# A helical minibinder against a Fusobacterium cyclophilin-like domain

The starting design is a 67-residue minibinder that lays its second and third helices, and the loop between them, across strands and loops of a cyclophilin-like domain-containing protein from Fusobacterium. All structures and binding outcomes here are computed, not measured.

Target: MNLEKMFRKIYIILFSSFHFICKAVDIEESNMRIIEVIIKNEHYKVELEDNKSADIFLERLPLKIKVKELNGNEKYGIISKKIPSDRSYSGNIEVGDLMLYGDDCIVLFYKRFYTPYSYTKLGRVVEKDRLQKNISEADHNLEIIFTK

Starting design: DEELRQRLIRFARRVEREAPDPYARAVAAAFRKRLEQGFPLLAAMYEDLYESLPNEAFREAFEEILQ

Here is the predicted structure of the unmutated complex.
């Protein structure tokens, strides 16, 4: 086997190993800011907000929450272990907004509306249209699971 | 408890009727609607309502309910 064929084989082996390492790193970095929520056996991506409350929320996953309907536009559930809040978000709510009200009330909005309340934003469901089709005002006492 | 919840609902209705400020009325309406739907009595709800109240008379009345 001549020298050129040997270097080509070595290059292919090194390239394959480097590609695998890059894929592993990309997957890990991607998962640091994207989590999943499971609602009625459907999986949704949640893009987390860049704040301390969202960081603490992330550290506590997996988290199962029993949620109730409110106002025909949101599901809410109380968590047993408080999350420090920074209530700086108010006004226009978008479909898929994931909020903390106070320090122990997780709120998932599934309709647009204006709110006079202040929230801590934890993140947002990416697949807004699919969420809105799957979740309804008639869904009472759901279990929602947040997972890395 | 249910007695406290009903007193708070009545107070919020008074704010909705009598407050001159549209923001105060909106917060009171949101507060009342939550209570009517069985939403838990969270500290953040009291804080939001209290901060929205337009004058000392309303704030004193609210404080008396919470005693």
């Amino acid at each position: 086997m001549n020298l050129e064929k040997m270097f080509r084989k070595i290059y292919i082996i090194l390239f394959s190993s480097f590609h695998f390492i890059c894929k592993a790193v990309d997957i890990e970095e991607s998962n640091m800011r994207i989590i999943e929520v499971i609602i009625k056996n459907e999986h949704y991506k949640v893009e987390l907000e860049d704040n301390k409350s969202a960081d603490i929320f992330l550290e506590r996953l997996p988290l199962k929450i029993k949620v109730k309907e409110l106002n025909g536009n949101e599901k809410y559930g109380i968590i047993s272990k408080k999350i420090p809040s920074d209530r700086s978000y108010s006004g226009n709510i978008e479909v898929g907004d994931l909020m903390l009200y106070g320090d122990d009330c997780i709120v998932l909005f599934y309709k647009r509306f204006y709110t006079p309340y202040s929230y801590t934003k934890l993140g947002r469901v990416v697949e807004k249209d699919r969420l809105q089709k799957n979740i309804s005002e008639a869904d009472h006492n759901l279990e929602i699971i947040f997972t890395k | 408890d249910e007695e406290l919840r009903q007193r708070l609902i009545r107070f919020a209705r008074r704010v909705e009727r009598e407050a001159p400020d549209p923001y105060a009325r909106a917060v009171a309406a949101a507060f009342r609607k939550r209570l009517e739907q069985g939403f838990p009595l969270l500290a953040a709800m009291y804080e939001d309502l209290y901060e929205s109240l337009p004058n000392e008379a309303f704030r004193e009345a609210f404080e008396e309910i919470l005693q």

The binder's helix 2 runs past target residues P116 and Y117 toward L70 and N71. Its connecting loop covers the target's Y76, I78 and C105, and helix 3 meets the target's Y101 and R87. Throughout, positions up to 67 refer to the binder, and higher numbers to the target.

## The connecting loop and its flanking helices

Trial 1 changes Y to E at position 23 and L to S at position 42. Y23 only grazes target P116, while L42, in the loop, packs against I78, Y101 and C105. The variant is predicted to bind far better and becomes the parent sequence. E23 makes no lasting contact and S42 merely brushes Y101, but F39 gains packing with Y101, and A44 with R87. F31 trades its backbone hydrogen bond to Y117 for packing, while A30 stops packing there. The smaller serine may let the loop resettle, though neither mutation is tested alone.

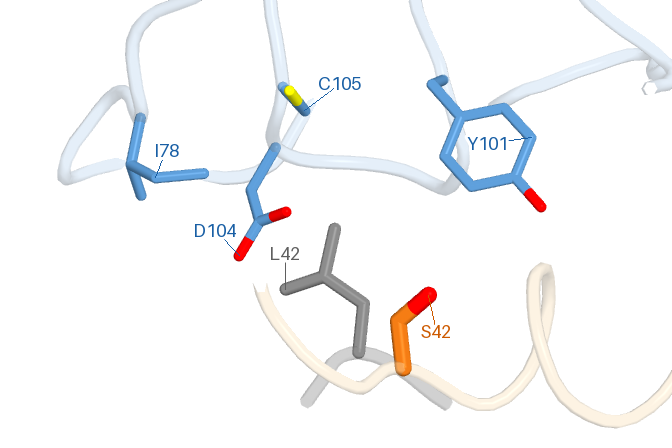
L to S at position 42 beside target I78, Y101 and C105, with the old side chain gray, the new one orange and target residues blue. Only one of the repeated predictions is pictured each time, with dashes for its possible hydrogen bonds; the discussion ignores those that don't recur across predictions.

Trial 2 changes R to S at position 34, Q to I at 37, E to R at 47 and D to N at 48. R34 hydrogen-bonds to target Y101 and Y119, Q37 bonds to N71, and both acids form salt bridges with R87. Predicted binding is far worse, with no reliable placement on the target. Removing both negative charges and setting an arginine near R87 probably contributes.

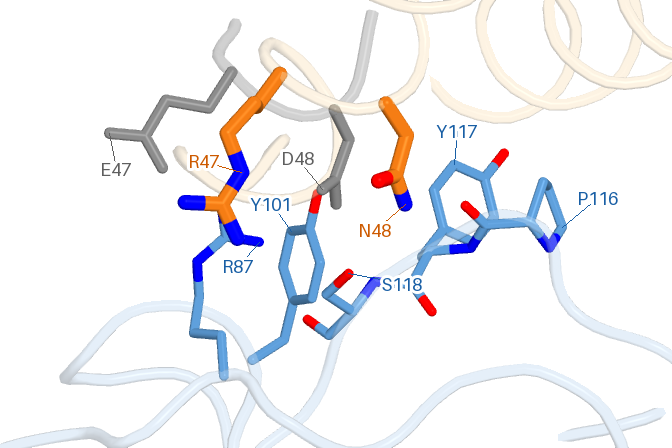
D to N at position 48 and E to R at 47, near target R87 and Y101.

Trial 3 combines E to A at position 23, Q to K at 37, F to D at 39 and M to E at 45. E23 has no steady partner, Q37 bonds to target N71, F39 nestles among L70, Y76, Y101 and C105, and M45 lies against Y101. This design is predicted to bind far worse, and its placement is uncertain. Burying acids where nonpolar side chains sat is likely costly, because they must shed water.

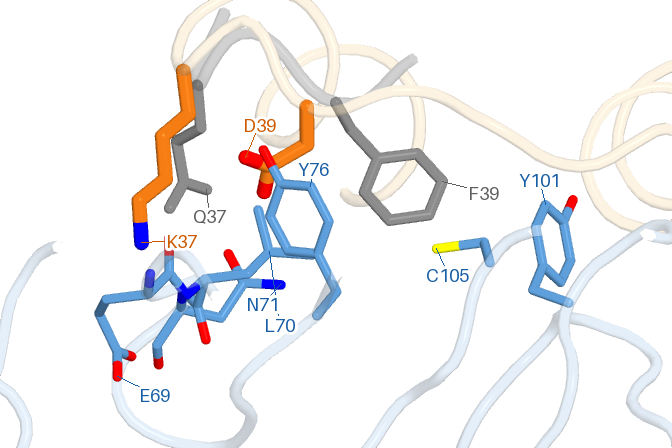
F to D at position 39 and Q to K at 37, near target L70, N71 and Y76.

## Helix 2 and the surface around target Y117

Trial 4 changes R to E at position 13, P to S at 20, V to A at 27 and A to E at 30. The first two make no steady contact, V27 rests on target P116, and the backbone of A30 bonds to Y117. The result is predicted to bind better, and all four mutations join the parent sequence. E30 hydrogen-bonds to N71 and packs against P116 and Y117, while the backbone of A27 bonds to Y117. F31 and A44 exchange packing for backbone bonds to Y117 and R87, respectively. E13 and S20 remain unengaged. Alanine may let the helix approach while glutamate spans two target loops, but their contributions cannot be separated.

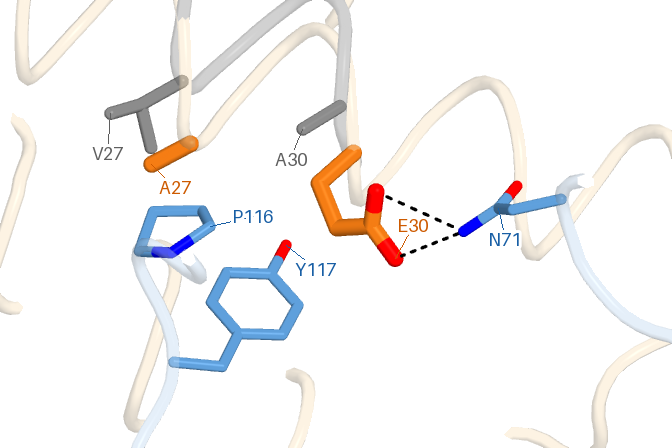
A to E at position 30 and V to A at 27, with target N71, P116 and Y117.

Trial 5 changes F to L at position 31 and P to Y at 40. The backbone of F31 bonds to target Y117, and P40 sits against Y76 and I78. The pair is predicted to bind far worse, and no dependable complex emerges. Losing proline may loosen the loop, or leucine may support the helix less well.

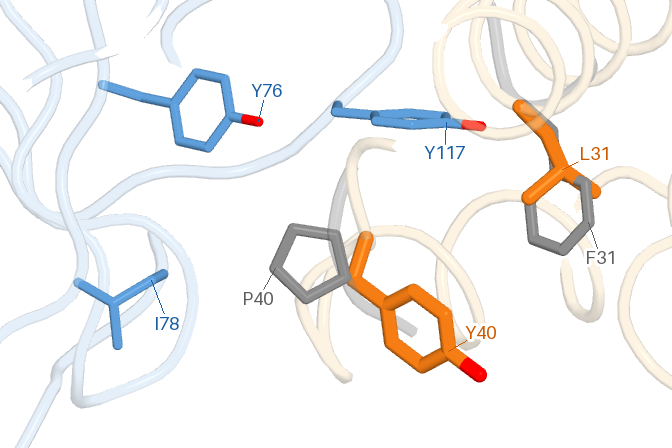
P to Y at position 40 and F to L at 31, with target Y76, I78 and Y117.

Trial 6 introduces F to Y at position 31, K to Q at 33, A to Q at 44 and D to L at 48. F31 bonds to target Y117, K33 skims N71, and both A44 and D48 engage R87 and Y101. Modelled binding is far worse, and the binder sits differently. Y31 and L48 lack steady contacts, Q33 meets Y117, and Q44 hydrogen-bonds to K82. Disrupting the polar anchors of helix 3 plausibly permits the shift.

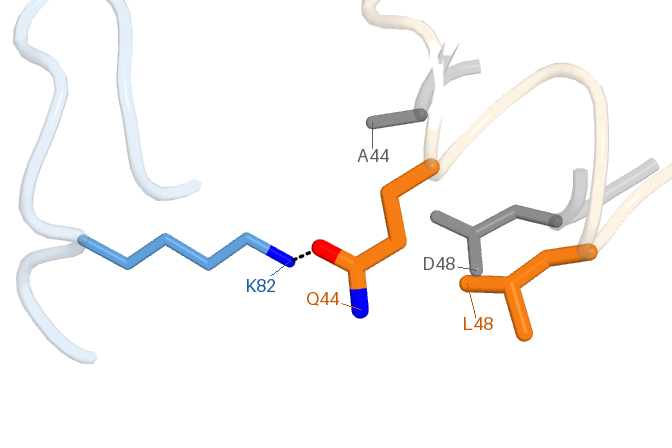
A to Q at position 44 and D to L at 48, with target K82.

## Both helices around target Y101

Trial 7 changes F to V at position 39, P to I at 40, M to F at 45 and D to G at 48. F39 and P40 cover the target's strands, while M45 and D48 bond to Y101. The variant is predicted to bind far worse and finds no convincing position. Reduced loop packing and the loss of D48's charge are both possible causes.

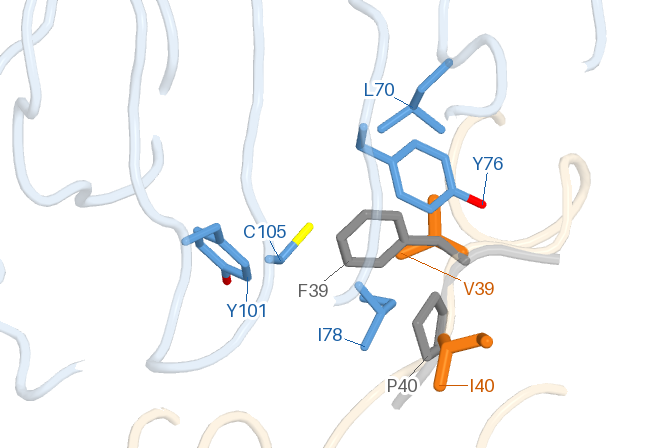
F to V at position 39 and P to I at 40, near target L70, Y76 and I78.

Trial 8 pairs M to E at position 45 with N to P at 55. M45 packs against target Y101 and bonds to it through the backbone, whereas N55 has no steady contact. Binding is predicted to be far worse, with the arrangement unresolved. Glutamate probably suits the aromatic ring less well than methionine, although proline could also distort the binder.

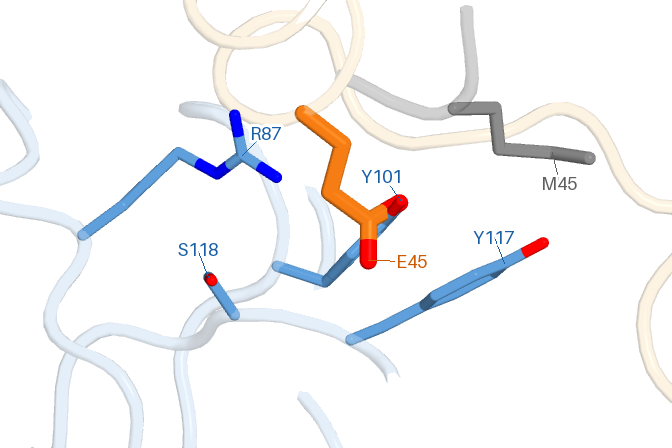
M to E at position 45, near target R87, Y101 and Y117.

Trial 9 changes E to Q at position 30 and E to P at 51. E30 touches target N71, P116 and Y117, while E51 has no regular partner. This variant is predicted to bind far worse. Q30 keeps the Y117 packing but bonds to T115 instead of N71. That switch may matter, as may placing proline, which lacks a backbone amide hydrogen, within helix 3.

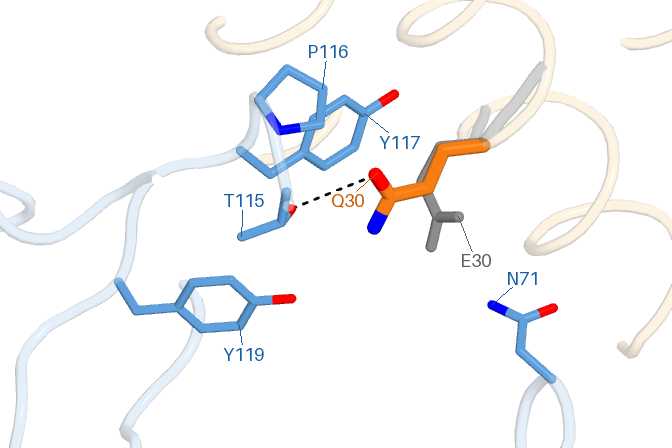
E to Q at position 30, with target N71, T115 and Y117.

Trial 10 combines A to R at position 27 with M to E at 45. The old residues make backbone bonds to target Y117 and Y101, respectively. Far worse binding is predicted, without a trustworthy placement. Arginine may crowd the close approach to Y117, and glutamate again replaces a nonpolar contact.

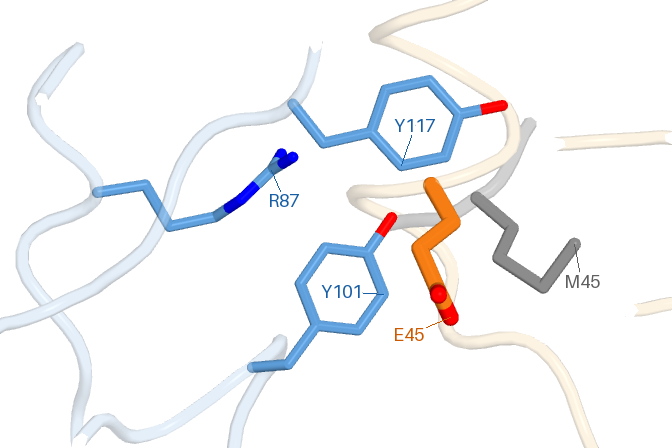
M to E at position 45, beside target Y101 and R87.

Trial 11 changes A to E at position 26, F to D at 39, M to E at 45 and D to Q at 48. A26 grazes target P116, the others all contact Y101, and D48 also pairs with R87. The design is predicted to bind far worse and has no settled orientation. Charge is added at packing positions and removed from a salt bridge, both probably harmful.

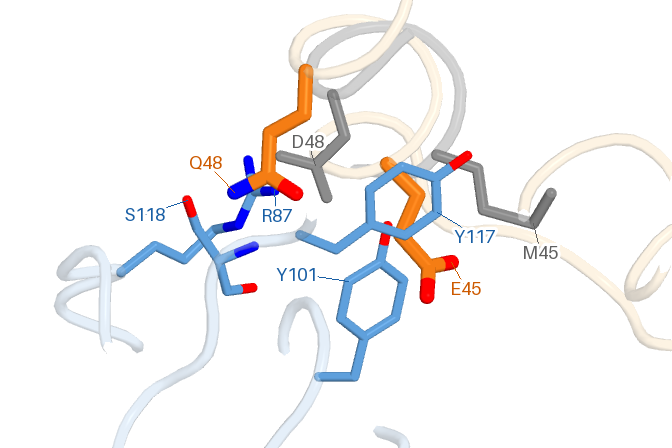
D to Q at position 48 and M to E at 45, near target R87 and Y101.

## The target's strands and neighboring loops

Trial 12 changes Q to N at position 37 and F to W at 39. Q37 bonds to the side chain and backbone of target N71, and F39 fills the patch around L70 and Y76. The variant is predicted to bind worse. W39 keeps the old contacts and reaches V107, while N37 gives up N71 for a backbone bond to Y76. K33 gains a bond to N71 and A44 packs against R87, but R34 loses its L70 packing and Y101 bond, and P40 leaves Y76. The larger ring may displace useful neighbors, and asparagine may be too short for N71.

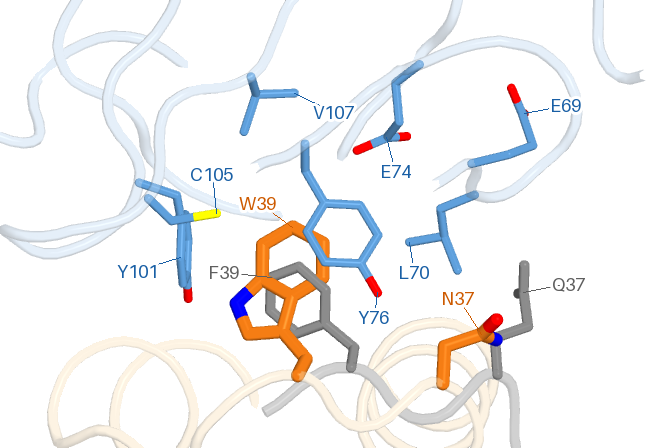
F to W at position 39 and Q to N at 37, with target L70, Y76 and V107.

Trial 13 changes K to D at position 33 and D to W at 48. K33 hardly meets target N71, whereas D48 engages R87, Y101 and Y117. Predicted binding is far worse, and the complex is poorly defined. Tryptophan is the likelier cause, being bulky and unable to form a salt bridge.

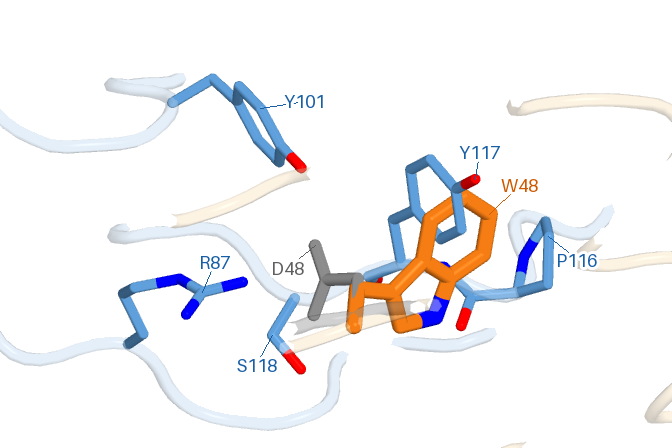
D to W at position 48, near target R87, Y101 and Y117.

Trial 14 introduces R to Y at position 34 and M to G at 45. R34 lies against target L70, Y101 and Y117 and bonds to Y101 and Y119, while M45 covers Y101. The pair is predicted to bind far worse, with no clear docking position. Tyrosine probably cannot reproduce arginine's bonds, and glycine offers no side chain for packing.

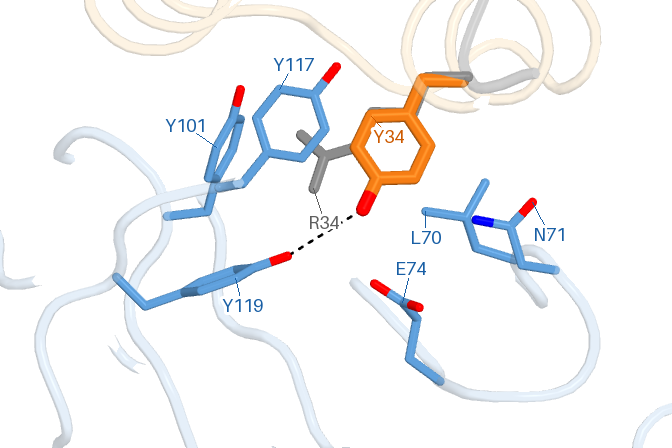
R to Y at position 34, among target L70, Y101, Y117 and Y119.

Trial 15 changes E to V at position 30 and Q to Y at 37, both hydrogen-bond partners of target N71. The result is predicted to bind far worse. V30 only brushes Y101, yet Y37 packs widely over L70, Y76, Y101, C105 and V107 and bonds to E74 and Y119. These gains apparently fail to offset losing the N71 bonds and the packing of P40 on Y76 and M45 on Y101.

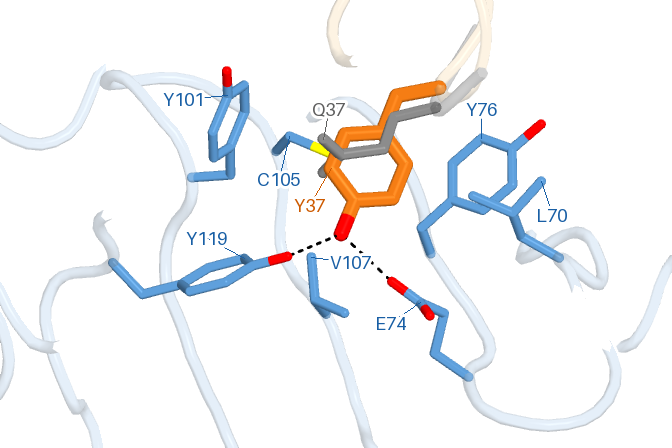
Q to Y at position 37, with target E74, Y76, V107 and Y119.

## The polar contacts at target R87 and N71

Trial 16 changes R to D at position 34, F to E at 39, E to Y at 47 and D to I at 48. R34 and F39 rest against target L70 and Y101, and the acids pair with R87. Computed binding is far worse, with no credible placement. Losing central packing along with both salt bridges is a likely explanation.

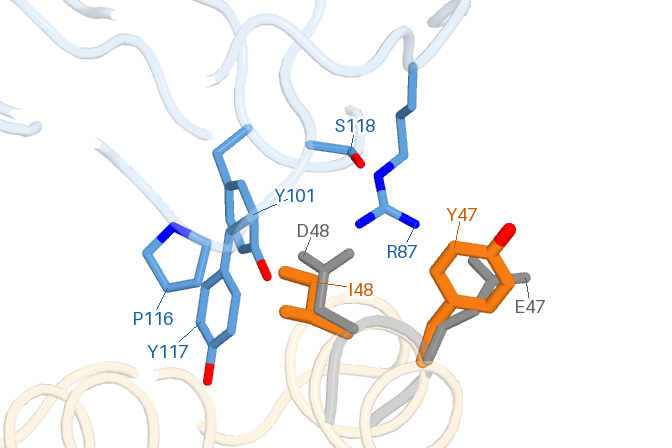
E to Y at position 47 and D to I at 48, near target R87 and Y101.

Trial 17 combines A to R at position 27, E to A at 30, Q to K at 37 and F to E at 39. A27 bonds to target Y117, E30 and Q37 bond to N71, and F39 covers the strands. This design is predicted to bind far worse and cannot be placed reliably. Replacing both N71 partners while charging a hydrophobic contact may be responsible.

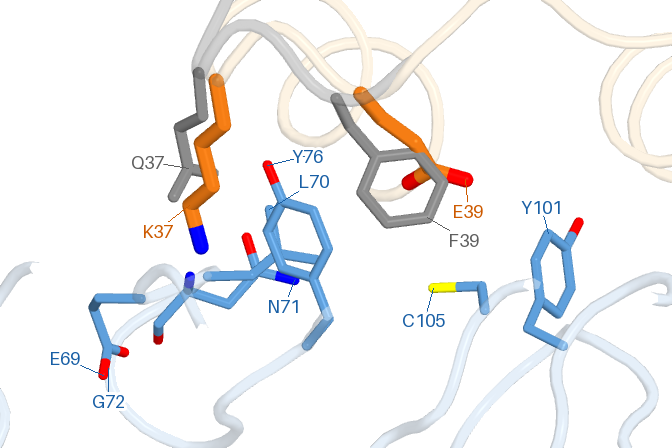
F to E at position 39 and Q to K at 37, near target L70, N71 and Y76.

Trial 18 changes E to Q at position 30 and A to G at 44. E30 spans target N71 and Y117, while A44 packs against Y101 and makes backbone bonds to it and R87. The variant is predicted to bind far worse, leaving no dependable contacts to explain why. Glycine might fray helix 3, but the glutamine shared with trial 9 could also contribute.

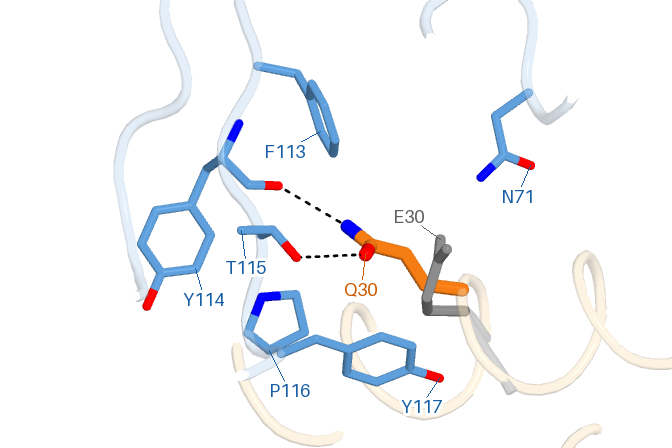
E to Q at position 30, near target N71, P116 and Y117.

Trial 19 changes A to L at position 27 and D to F at 48. Both old residues touch target Y117, and D48 also bonds to R87 and Y101. Far worse binding is predicted, and the binder's position is uncertain. The larger side chains may crowd Y117, and phenylalanine cannot replace the acid's bonds.

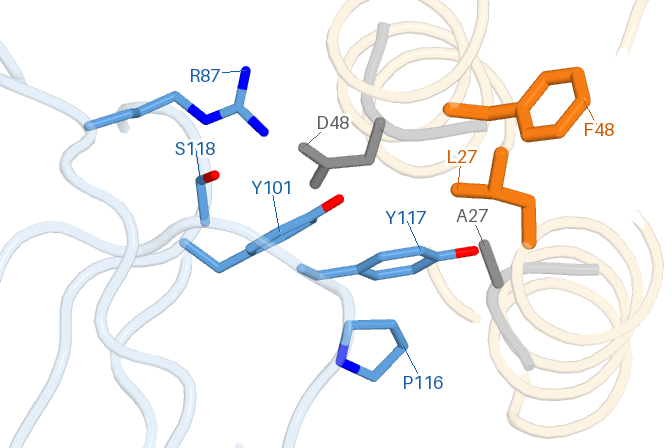
D to F at position 48 and A to L at 27, near target R87, Y101 and Y117.

## The whole interface

The best design carries the mutations of trials 1 and 4. It is predicted to bind far better than the start, with a confidently modelled interface.

Final design: DEELRQRLIRFAERVEREASDPEARAAAAEFRKRLEQGFPLSAAMYEDLYESLPNEAFREAFEEILQ

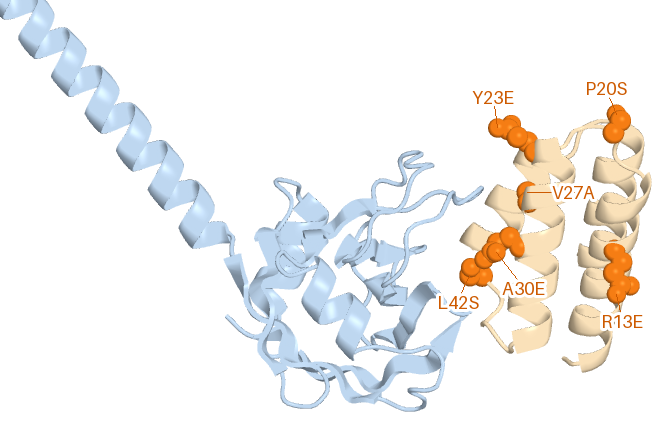
The final complex, with the target pale blue, the binder pale orange and side chains that differ from the start as orange spheres.

The predictions favor a binder that surrounds target Y101 with R34, F39, A44, M45 and D48. Position 34 suits a long hydrogen-bond donor, 39 a phenyl ring, 44 a small side chain and 45 a flexible nonpolar one. Acids at 47 and 48 complement target R87, E30 and Q37 hold N71, and P40 covers Y76 and I78. Small residues at 27 and 42 accompany the predicted gains.

The predictions disfavor acids at 39 or 45, bulk at 27, loss of the acid at 48, and proline or glycine in helix 3. Larger aromatics at 37 or 39 add contacts without improving modelled binding. Because every trial combines mutations, these preferences are inferences, firmest where they recur, at binder positions 39, 45 and 48.